A histidine on a helix near the N-terminus stood out at this binding site, beside a sheet carrying exposed hydrophobic side chains. The target was a BrnT family toxin from Actinomycetes, possibly a single domain of it, and the design was a 93-residue helical minibinder. All structures and effects described here came from computation, and none was measured experimentally.

Target sequence: MWTEDSEAHIVRHGVQPSEVEQALYGRPRLRTAGRHGTTLVLGTSNEGRHLMVVVAEAADGRDFVVTARDMTDNEKRLFREKGQ

Starting binder sequence: SDSDRKEFVKKAADEFSEEEAKELYDIAFEELDNDEEFQKVFKKAKTAKEYFEAYDILAEILRKIIKKKFGSISEKAQDDLAEMVFIYYLLPN

Structure prediction before any mutation:
Amino acid sequence: MWTEDSEAHIVRHGVQPSEVEQALYGRPRLRTAGRHGTTLVLGTSNEGRHLMVVVAEAADGRDFVVTARDMTDNEKRLFREKGQ
Amino acid sequence: SDSDRKEFVKKAADEFSEEEAKELYDIAFEELDNDEEFQKVFKKAKTAKEYFEAYDILAEILRKIIKKKFGSISEKAQDDLAEMVFIYYLLPN
């Protein structure tokens, strides 16, 4: 799931790996396709932070996190409407 | 799009006037859309290292634009704007 590069990248932008894991494995959650074969995952941390996480698939079939940020207002609305 | 542009301007408001942020948005995406190195690396990225190579190219282009047209900004602001632009290329259109 994590590479050294991806972990350092999201921490630099104010998102902790634990928050990302909570958003990825918790419910409700909403997945949509990103560009170039990535997946966008909308979810929440245990403290209620609303995150958008970008996931890509490595050559060995394992997923890794590219980046994460807080949801936009439009993403929060979509998440509330369609998250499962 | 107009929605993406408005969001960019809003996030850049601490560093730039509304007009400056709109100009930065337009210049940055035009330069990146036409930068052969960035586009080649980004479109072929399949590993984390390759995604962050693309990010580094993008961030350097943005840094040069900001320095040349608008002057220096904080490193944090530069990083935040670079990340926002990077995520734009990952989102569906």
């Amino acid at each position: 799931m994590w590479t050294e590069d991806s972990e350092a990248h999201i921490v630099r932008h104010g998102v902790q790996p634990s928050e990302v894991e909570q958003a990825l494995y918790g419910r409700p959650r909403l997945r949509t396709a990103g560009r170039h074969g990535t997946t966008l995952v909308l979810g929440t941390s245990n403290e209620g932070r609303h995150l958008m996480v970008v996931v890509a698939e490595a050559a060995d079939g394992r997923d890794f996190v590219v980046t994460a940020r807080d949801m936009t207002d439009n993403e929060k609305r979509l998440f509330r409407e369609k998250g499962q | 799009s107009d929605s993406d542009r408005k969001e960019f301007v809003k996030k850049a408001a601490d560093e730039f006037s509304e007009e400056e942020a709109k100009e930065l948005y337009d210049i940055a995406f035009e330069e990146l859309d036409n930068d052969e190195e960035f586009q080649k690396v980004f479109k072929k990225a399949k590993t984390a290292k390759e995604y962050f190579e693309a990010y580094d190219i993008l961030a350097e282009i943005l840094r040069k634009i900001i320095k040349k047209k608008f002057g220096s900004i904080s490193e944090k602001a530069q990083d935040d704007l670079a990340e926002m632009v990077f995520i734009y290329y990952l989102l569906p259109n």

The histidine, target H9, initially met binder F52, Y55 and E83. Each variant was made from, and compared with, the best design up to that point, called the parent sequence.

## Variant 1: F86V and L91Y

Binder F86, on helix 5, rested against target V66, while L91, in the terminal loop, lay on target L40. With F86V and L91Y, predicted affinity decreased sharply. No reliable complex was modelled, so a cavity at position 86 and crowding at 91 remained only possible explanations.

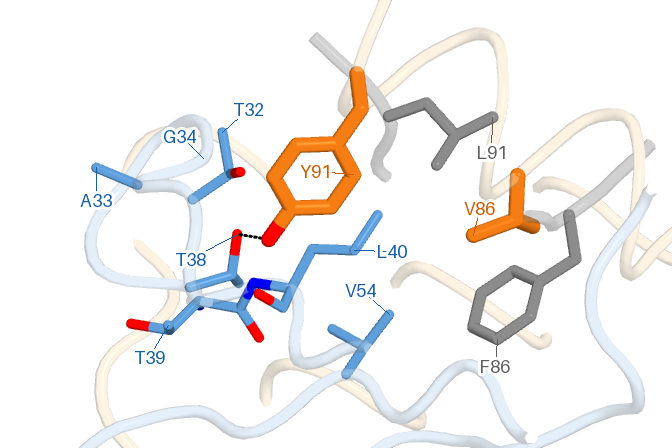
Binder L91Y and F86V near target T38, L40 and V54, with old side chains in gray, new ones in orange and target residues in blue. Here and below, any dashes link polar atoms that lie close in one sampled model; some don't hold up in repeat predictions, and the text doesn't count them.

## Variant 2: Y51L, F52M, D79T and E83D

On binder helix 4, Y51 covered target A56, F64 and V66, and F52 touched target D5, S6 and H9. On helix 5, D79 grazed target R12 and H13, and E83 hydrogen-bonded to target H9 and T67. The four substitutions decreased predicted affinity.

L51 retained only V66, M52 met H9 and V66, T79 leaned on H13, and D83 bonded to H13 and T67. Reduced coverage of the hydrophobic sheet plausibly outweighed new polar contacts elsewhere.

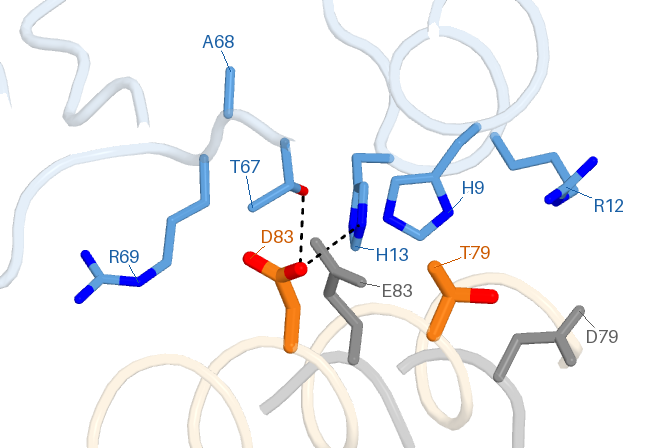
Binder E83D and D79T with target H9, R12, H13 and T67.

## Variant 3: F42L and Y51F

F42L replaced a ring on binder helix 3 that lay against target H36, and Y51F removed the hydroxyl from the ring over target A56, F64 and V66. Predicted affinity increased, and this variant became the parent sequence.

L42 kept the H36 contact, F51 added target T38, and binder Y88 and Y89 gained backbone hydrogen bonds with target R35. Phenylalanine may have suited the largely nonpolar patch because it had no hydroxyl to desolvate, although neither substitution was tested alone.

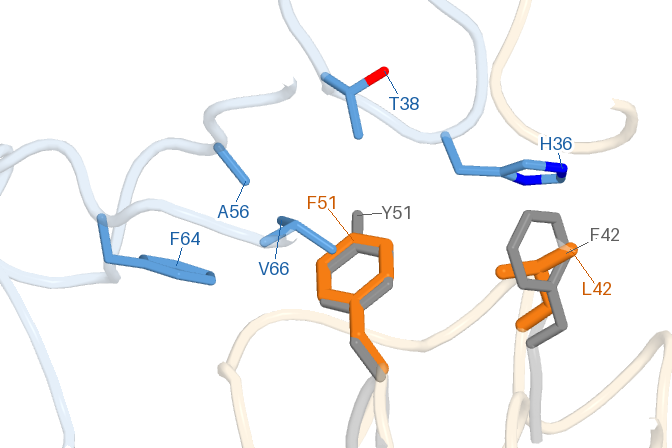
Binder Y51F and F42L with target H36, T38, A56, F64 and V66.

## Variant 4: A48L, L90V, L91I and N93H

Binder A48 touched target F64. Near the binder's C-terminus, L90 and L91 made backbone hydrogen bonds with target R35, L91 also met target L40, and N93 brushed R35. A large decrease in predicted affinity followed these substitutions, and the binder could not be placed with confidence. Adjacent beta-branched residues might have distorted the backbone facing R35, but the cause was unresolved.

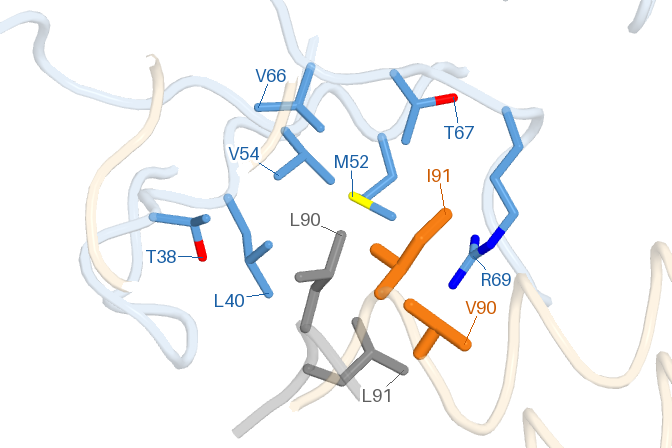
Binder L91I and L90V, overlaid on the parent sequence's pose, near target T38, L40, M52 and V54.

## Variant 5: A48E and F51Y

A48E put a carboxylate where alanine had touched target F64, and F51Y restored the hydroxyl on the ring covering target T38, A56, F64 and V66. Predicted affinity was essentially unchanged, so the parent sequence was kept.

E48 hydrogen-bonded to target T3 and S6, and Y51 to the backbone of target H36. These bonds may only have repaid the cost of removing water from the polar groups, or the two substitutions may have offset each other.

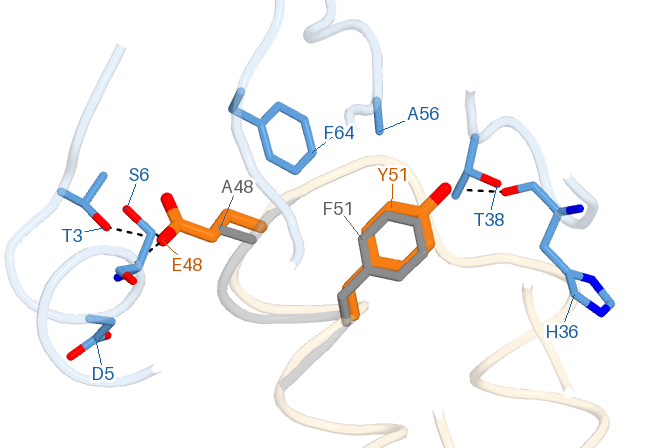
Binder F51Y and A48E with target T3, S6, H36 and F64.

## Variant 6: L42P and N93S

Binder L42 sat against target H36, whereas the terminal N93 made only marginal contact with target R35. Together, L42P and N93S decreased predicted affinity steeply, leaving no dependable binding geometry. Proline was the likelier cause, since it lacks the amide hydrogen needed within a helix.

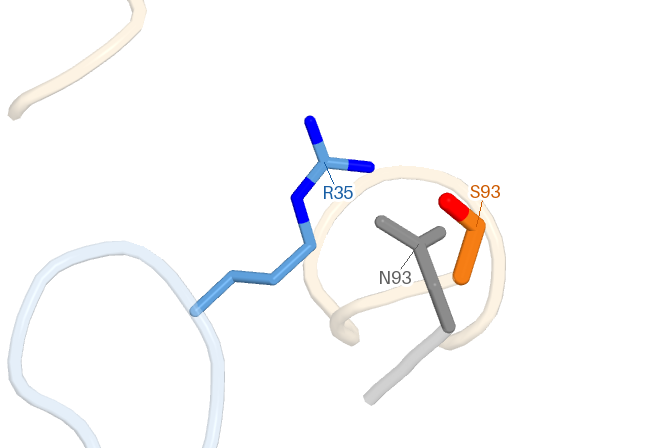
Binder N93S beside target R35.

## Variant 7: K43L, K46R and D80L

All three binder positions were peripheral: K43 skimmed target H36, K46 lay near target E57, A58 and F64, and D80 grazed target H13. Predicted affinity decreased with this combination.

The new side chains remained marginal, yet binder Y88, Y89 and L91 lost their backbone hydrogen bonds with target R35. This suggested a shift in how the binder sat, which the local contacts did not explain.

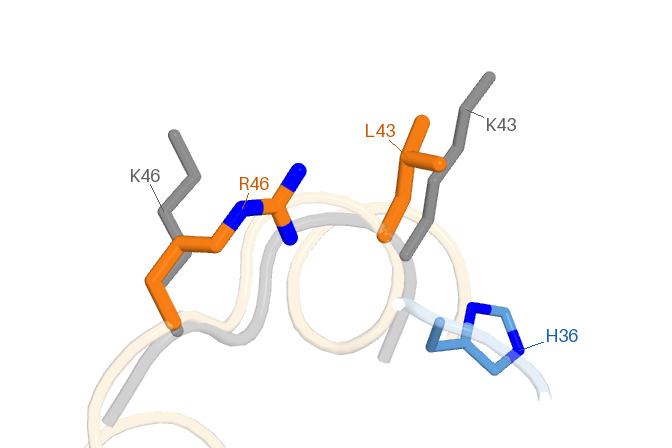
Binder K46R and K43L with target H36.

## Variant 8: L42N and E83M

L42N made the binder's contact with target H36 polar, while E83M removed the carboxylate bonded to target H9 and T67. The result was a large decrease in predicted affinity, without a trustworthy model of the complex. Methionine's inability to replace those hydrogen bonds could have contributed, as could asparagine's low helix propensity.

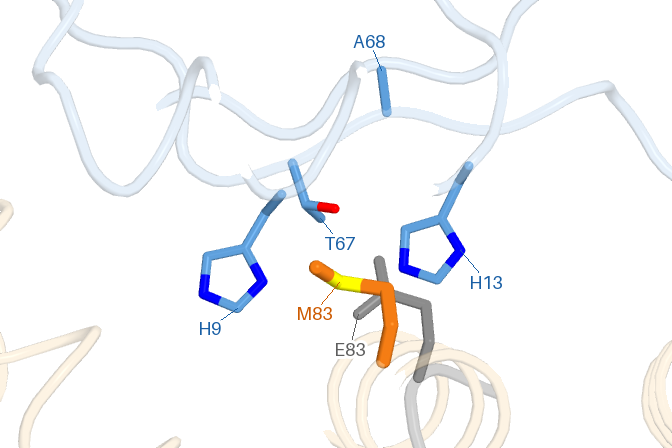
Binder E83M with target H9, H13, T67 and A68.

## Variant 9: L42Q, F51Y and F52R

In the parent sequence, L42 met target H36, F51 covered the hydrophobic patch, and F52 lay along target D5, S6 and H9. Substituting all three decreased predicted affinity markedly.

Q42 hydrogen-bonded to H36, and Y51 kept the ring's packing partners. R52 bonded to H9 but no longer packed against D5 or S6, and it brought positive charge close to target R12. Repulsion and lost packing probably cost more than the new bonds returned.

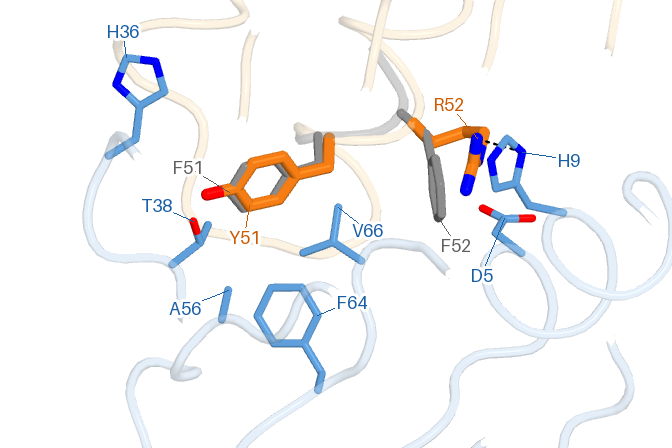
Binder F51Y and F52R with target D5, H9, T38, F64 and V66.

## Variant 10: K43A, Y88Q and L91H

Binder K43 scarcely reached target H36. Y88 and L91 both made backbone hydrogen bonds with target R35, and L91 also rested on target L40. For this variant, predicted affinity decreased greatly.

A43 stayed marginal, Q88 had no stable contact, and H91 settled among target G34, T38, T39 and L40, bonding to T38. Both R35 bonds disappeared, as did packing between binder F86 and target V66. Accommodating a polar ring beside L40 may have displaced the end of helix 5.

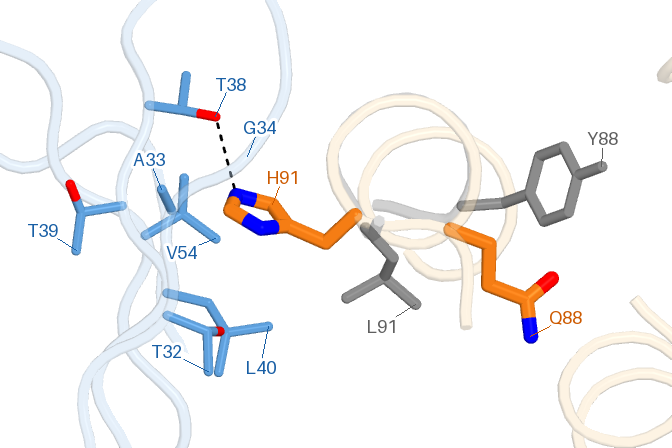
Binder L91H and Y88Q with target G34, T38, T39 and L40.

## Variant 11: S3T, E7D and A48Q

On binder helix 1, S3 brushed target N74 and E7 had no consistent partner; on helix 4, A48 touched target F64. These substitutions increased predicted affinity and were carried forward in the new parent sequence.

Q48 kept F64 and hydrogen-bonded to target T3, S6 and the V65 backbone. Binder T3 and D7 made only light contact, while binder D79 gained a salt bridge with target R12. A neutral amide may have suited this edge, near acidic target D5, better than the glutamate of variant 5, though its contribution was not isolated.

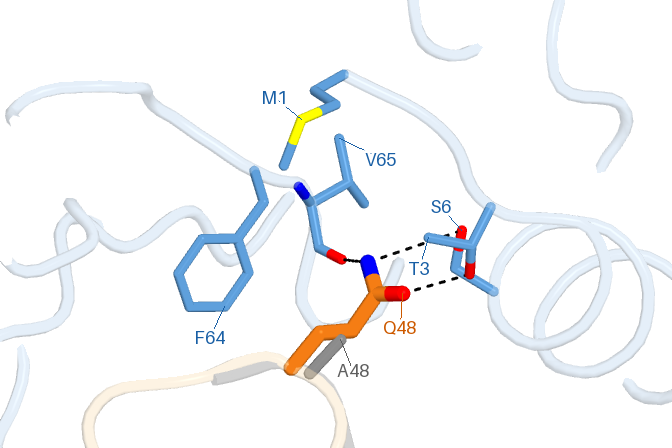
Binder A48Q with target T3, S6, F64 and V65.

## Variant 12: K10H, K76H and I87V

Binder K10 had no persistent contact, K76 bonded to the backbone of target R12, and I87 packed against target T67 and R69. Predicted affinity decreased heavily after these substitutions, and no convincing bound arrangement emerged. Shortening I87 could have loosened packing on the sheet, but the loss of either lysine might also have mattered.

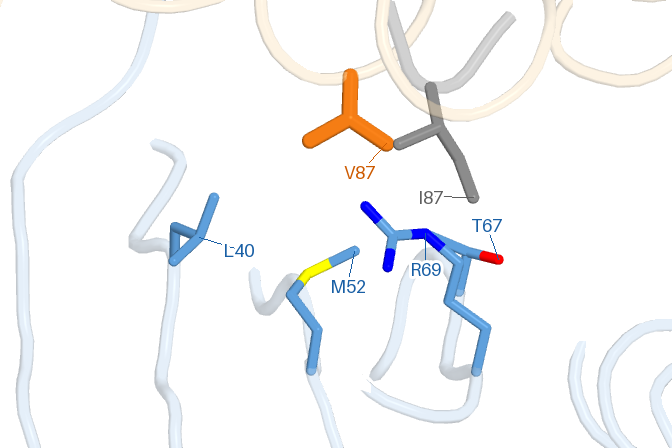
Binder I87V with target L40, M52, T67 and R69.

## Variant 13: T3I, F52L, E83N and Y88L

Binder T3 grazed target N74, and F52 lay on target D5, S6 and H9. Binder E83 hydrogen-bonded to target H9 and T67, and Y88 made a backbone bond with target R35. An increase in predicted affinity made this variant the parent sequence.

I3 packed against N74, L52 retained D5 and H9, and L88 had no stable target contact. N83 gave up H9 but kept T67 and bonded to the backbone of target A68. Binder D7 gained a hydrogen bond to target T72, and binder K10 a salt bridge with target D73. Closer engagement of helix 1, together with an amide able to both donate and accept hydrogen bonds, plausibly outweighed the contacts lost near the binder's C-terminus.

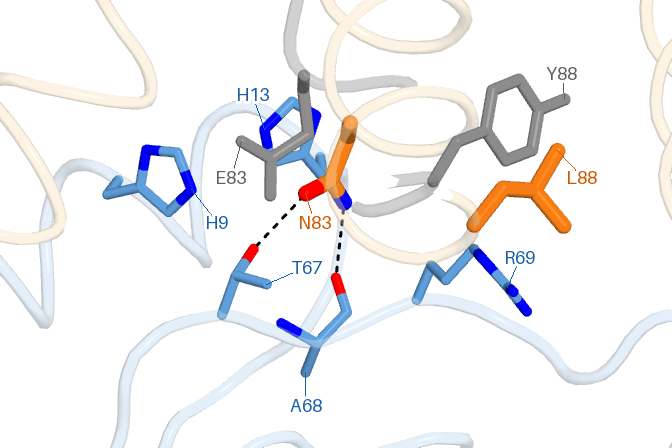
Binder E83N and Y88L with target H9, H13, T67 and A68.

## Variant 14: K11M, K43S and Y55M

Binder K11 lacked a regular partner, K43 skimmed target H36, and Y55 leaned on target H9. The substitutions left predicted affinity about level and were not retained.

M11 reached target R69 and T72, M55 touched target H9 and T67, and S43 remained peripheral. Losses elsewhere, including the bond from binder Q48 to target T3, may have cancelled the added packing.

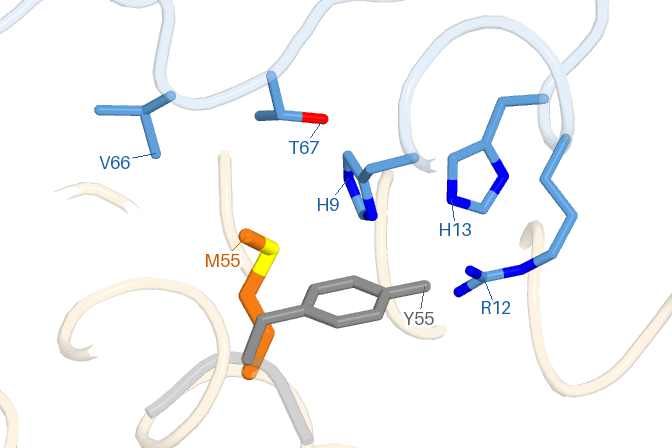
Binder Y55M with target H9, H13, V66 and T67.

## Variant 15: D7S, L42Q and N83Q

Binder D7 hydrogen-bonded to target T72, L42 rested on target H36, and N83 bonded to target T67 and the A68 backbone. With all three replaced, predicted affinity decreased.

S7 touched T72 without bonding, and Q42 exchanged packing for a hydrogen bond to H36. Q83 preserved both bonds, but neighbouring binder M84 lost target R69 and T72. Weaker contact around T72 was one plausible reason, and the loss of nonpolar packing on H36 was another.

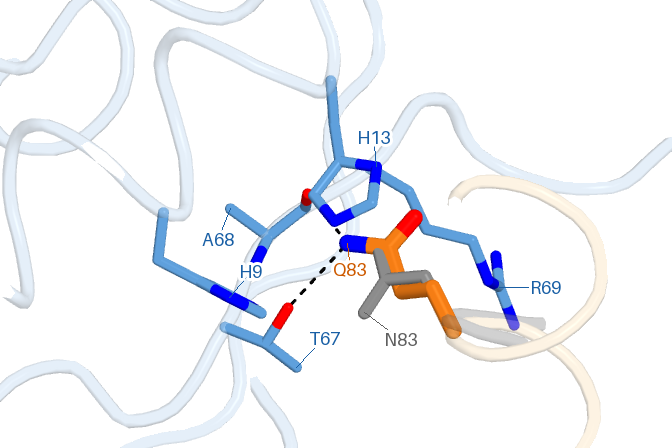
Binder N83Q with target H13, T67, A68 and R69.

## Variant 16: T47S and I65V

Binder T47, in a loop, lightly touched target F64, and I65, on helix 4, had no lasting target contact. Trimming each by one carbon made no appreciable difference to predicted affinity, and the parent sequence stayed in place. Contacts were likewise unchanged, suggesting that neither carbon contributed much to the interface.

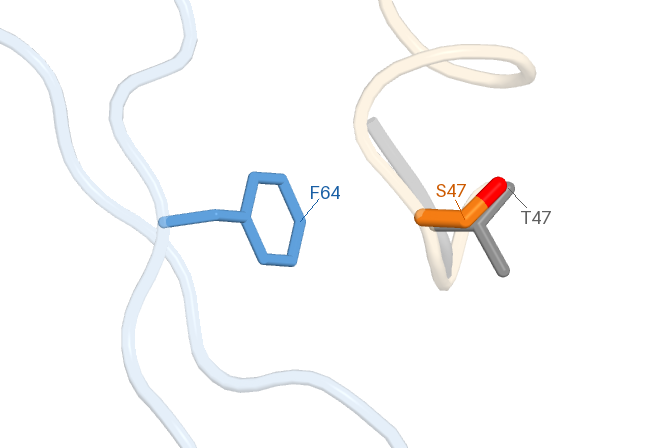
Binder T47S beside target F64.

## Variant 17: K43N, T47L, N83Y and I87Y

Binder K43 and T47 brushed target H36 and F64, respectively. N83 bonded to target T67 and A68, while I87 nestled among target M52, V54, T67 and R69. Predicted affinity decreased sharply, and the complex could not be modelled reliably. Two tyrosines one helical turn apart were probably too bulky for this closely fitted surface.

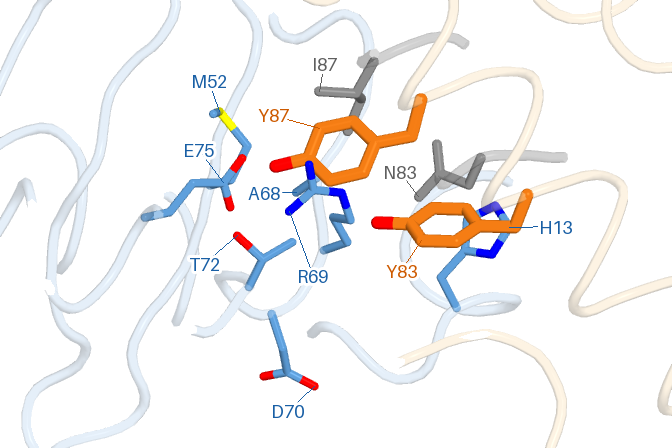
Binder I87Y and N83Y, overlaid on the parent sequence's pose, near target H13, M52, A68, R69 and T72.

## The resulting design and the target's preferences

Variant 13 was the best design overall, with predicted affinity far above that of the start. It differed from the starting sequence by S3I, E7D, F42L, A48Q, Y51F, F52L, E83N and Y88L.

Final binder sequence: SDIDRKDFVKKAADEFSEEEAKELYDIAFEELDNDEEFQKVLKKAKTQKEFLEAYDILAEILRKIIKKKFGSISEKAQDDLANMVFILYLLPN

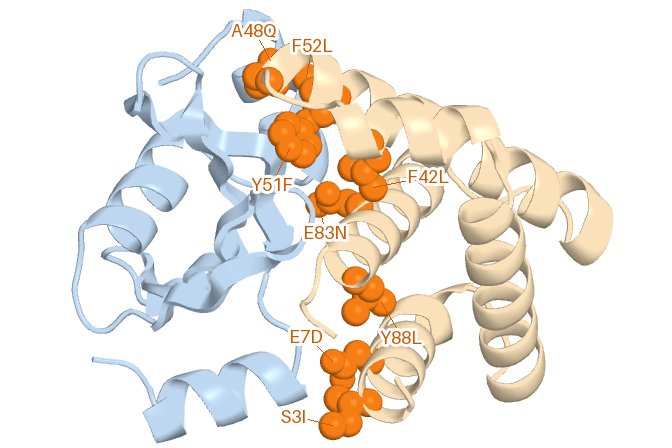
The whole final complex, with the target in pale blue, the binder in pale orange and side chains that differ from the start as orange spheres.

Because substitutions always came in groups, preferences at single positions remained inferences. The predictions favored hydrophobic coverage of the target's sheet: binder F51 over A56, F64 and V66, binder F86 on V66, binder I87 against M52 and V54, and binder L91 on L40. Leucine suited binder positions 42 and 52, against target H36 and H9.

Around that core, they favored neutral amides, with binder Q48 beside target T3 and S6, and binder N83 bonded to target T67 and A68. Binder Y89 and L90 held target R35 through backbone hydrogen bonds, while binder I3, D7, K10 and D79 paired with target N74, T72, D73 and R12, respectively.

The predictions disfavored variants with proline or polar residues at binder position 42, leucine at 51, positive charge at 52 near target R12, or methionine or tyrosine at 83. They also argued against changing the size or shape of the hydrophobic side chains at 86, 87, 90 and 91, and against trading nonpolar packing for extra hydrogen bonds.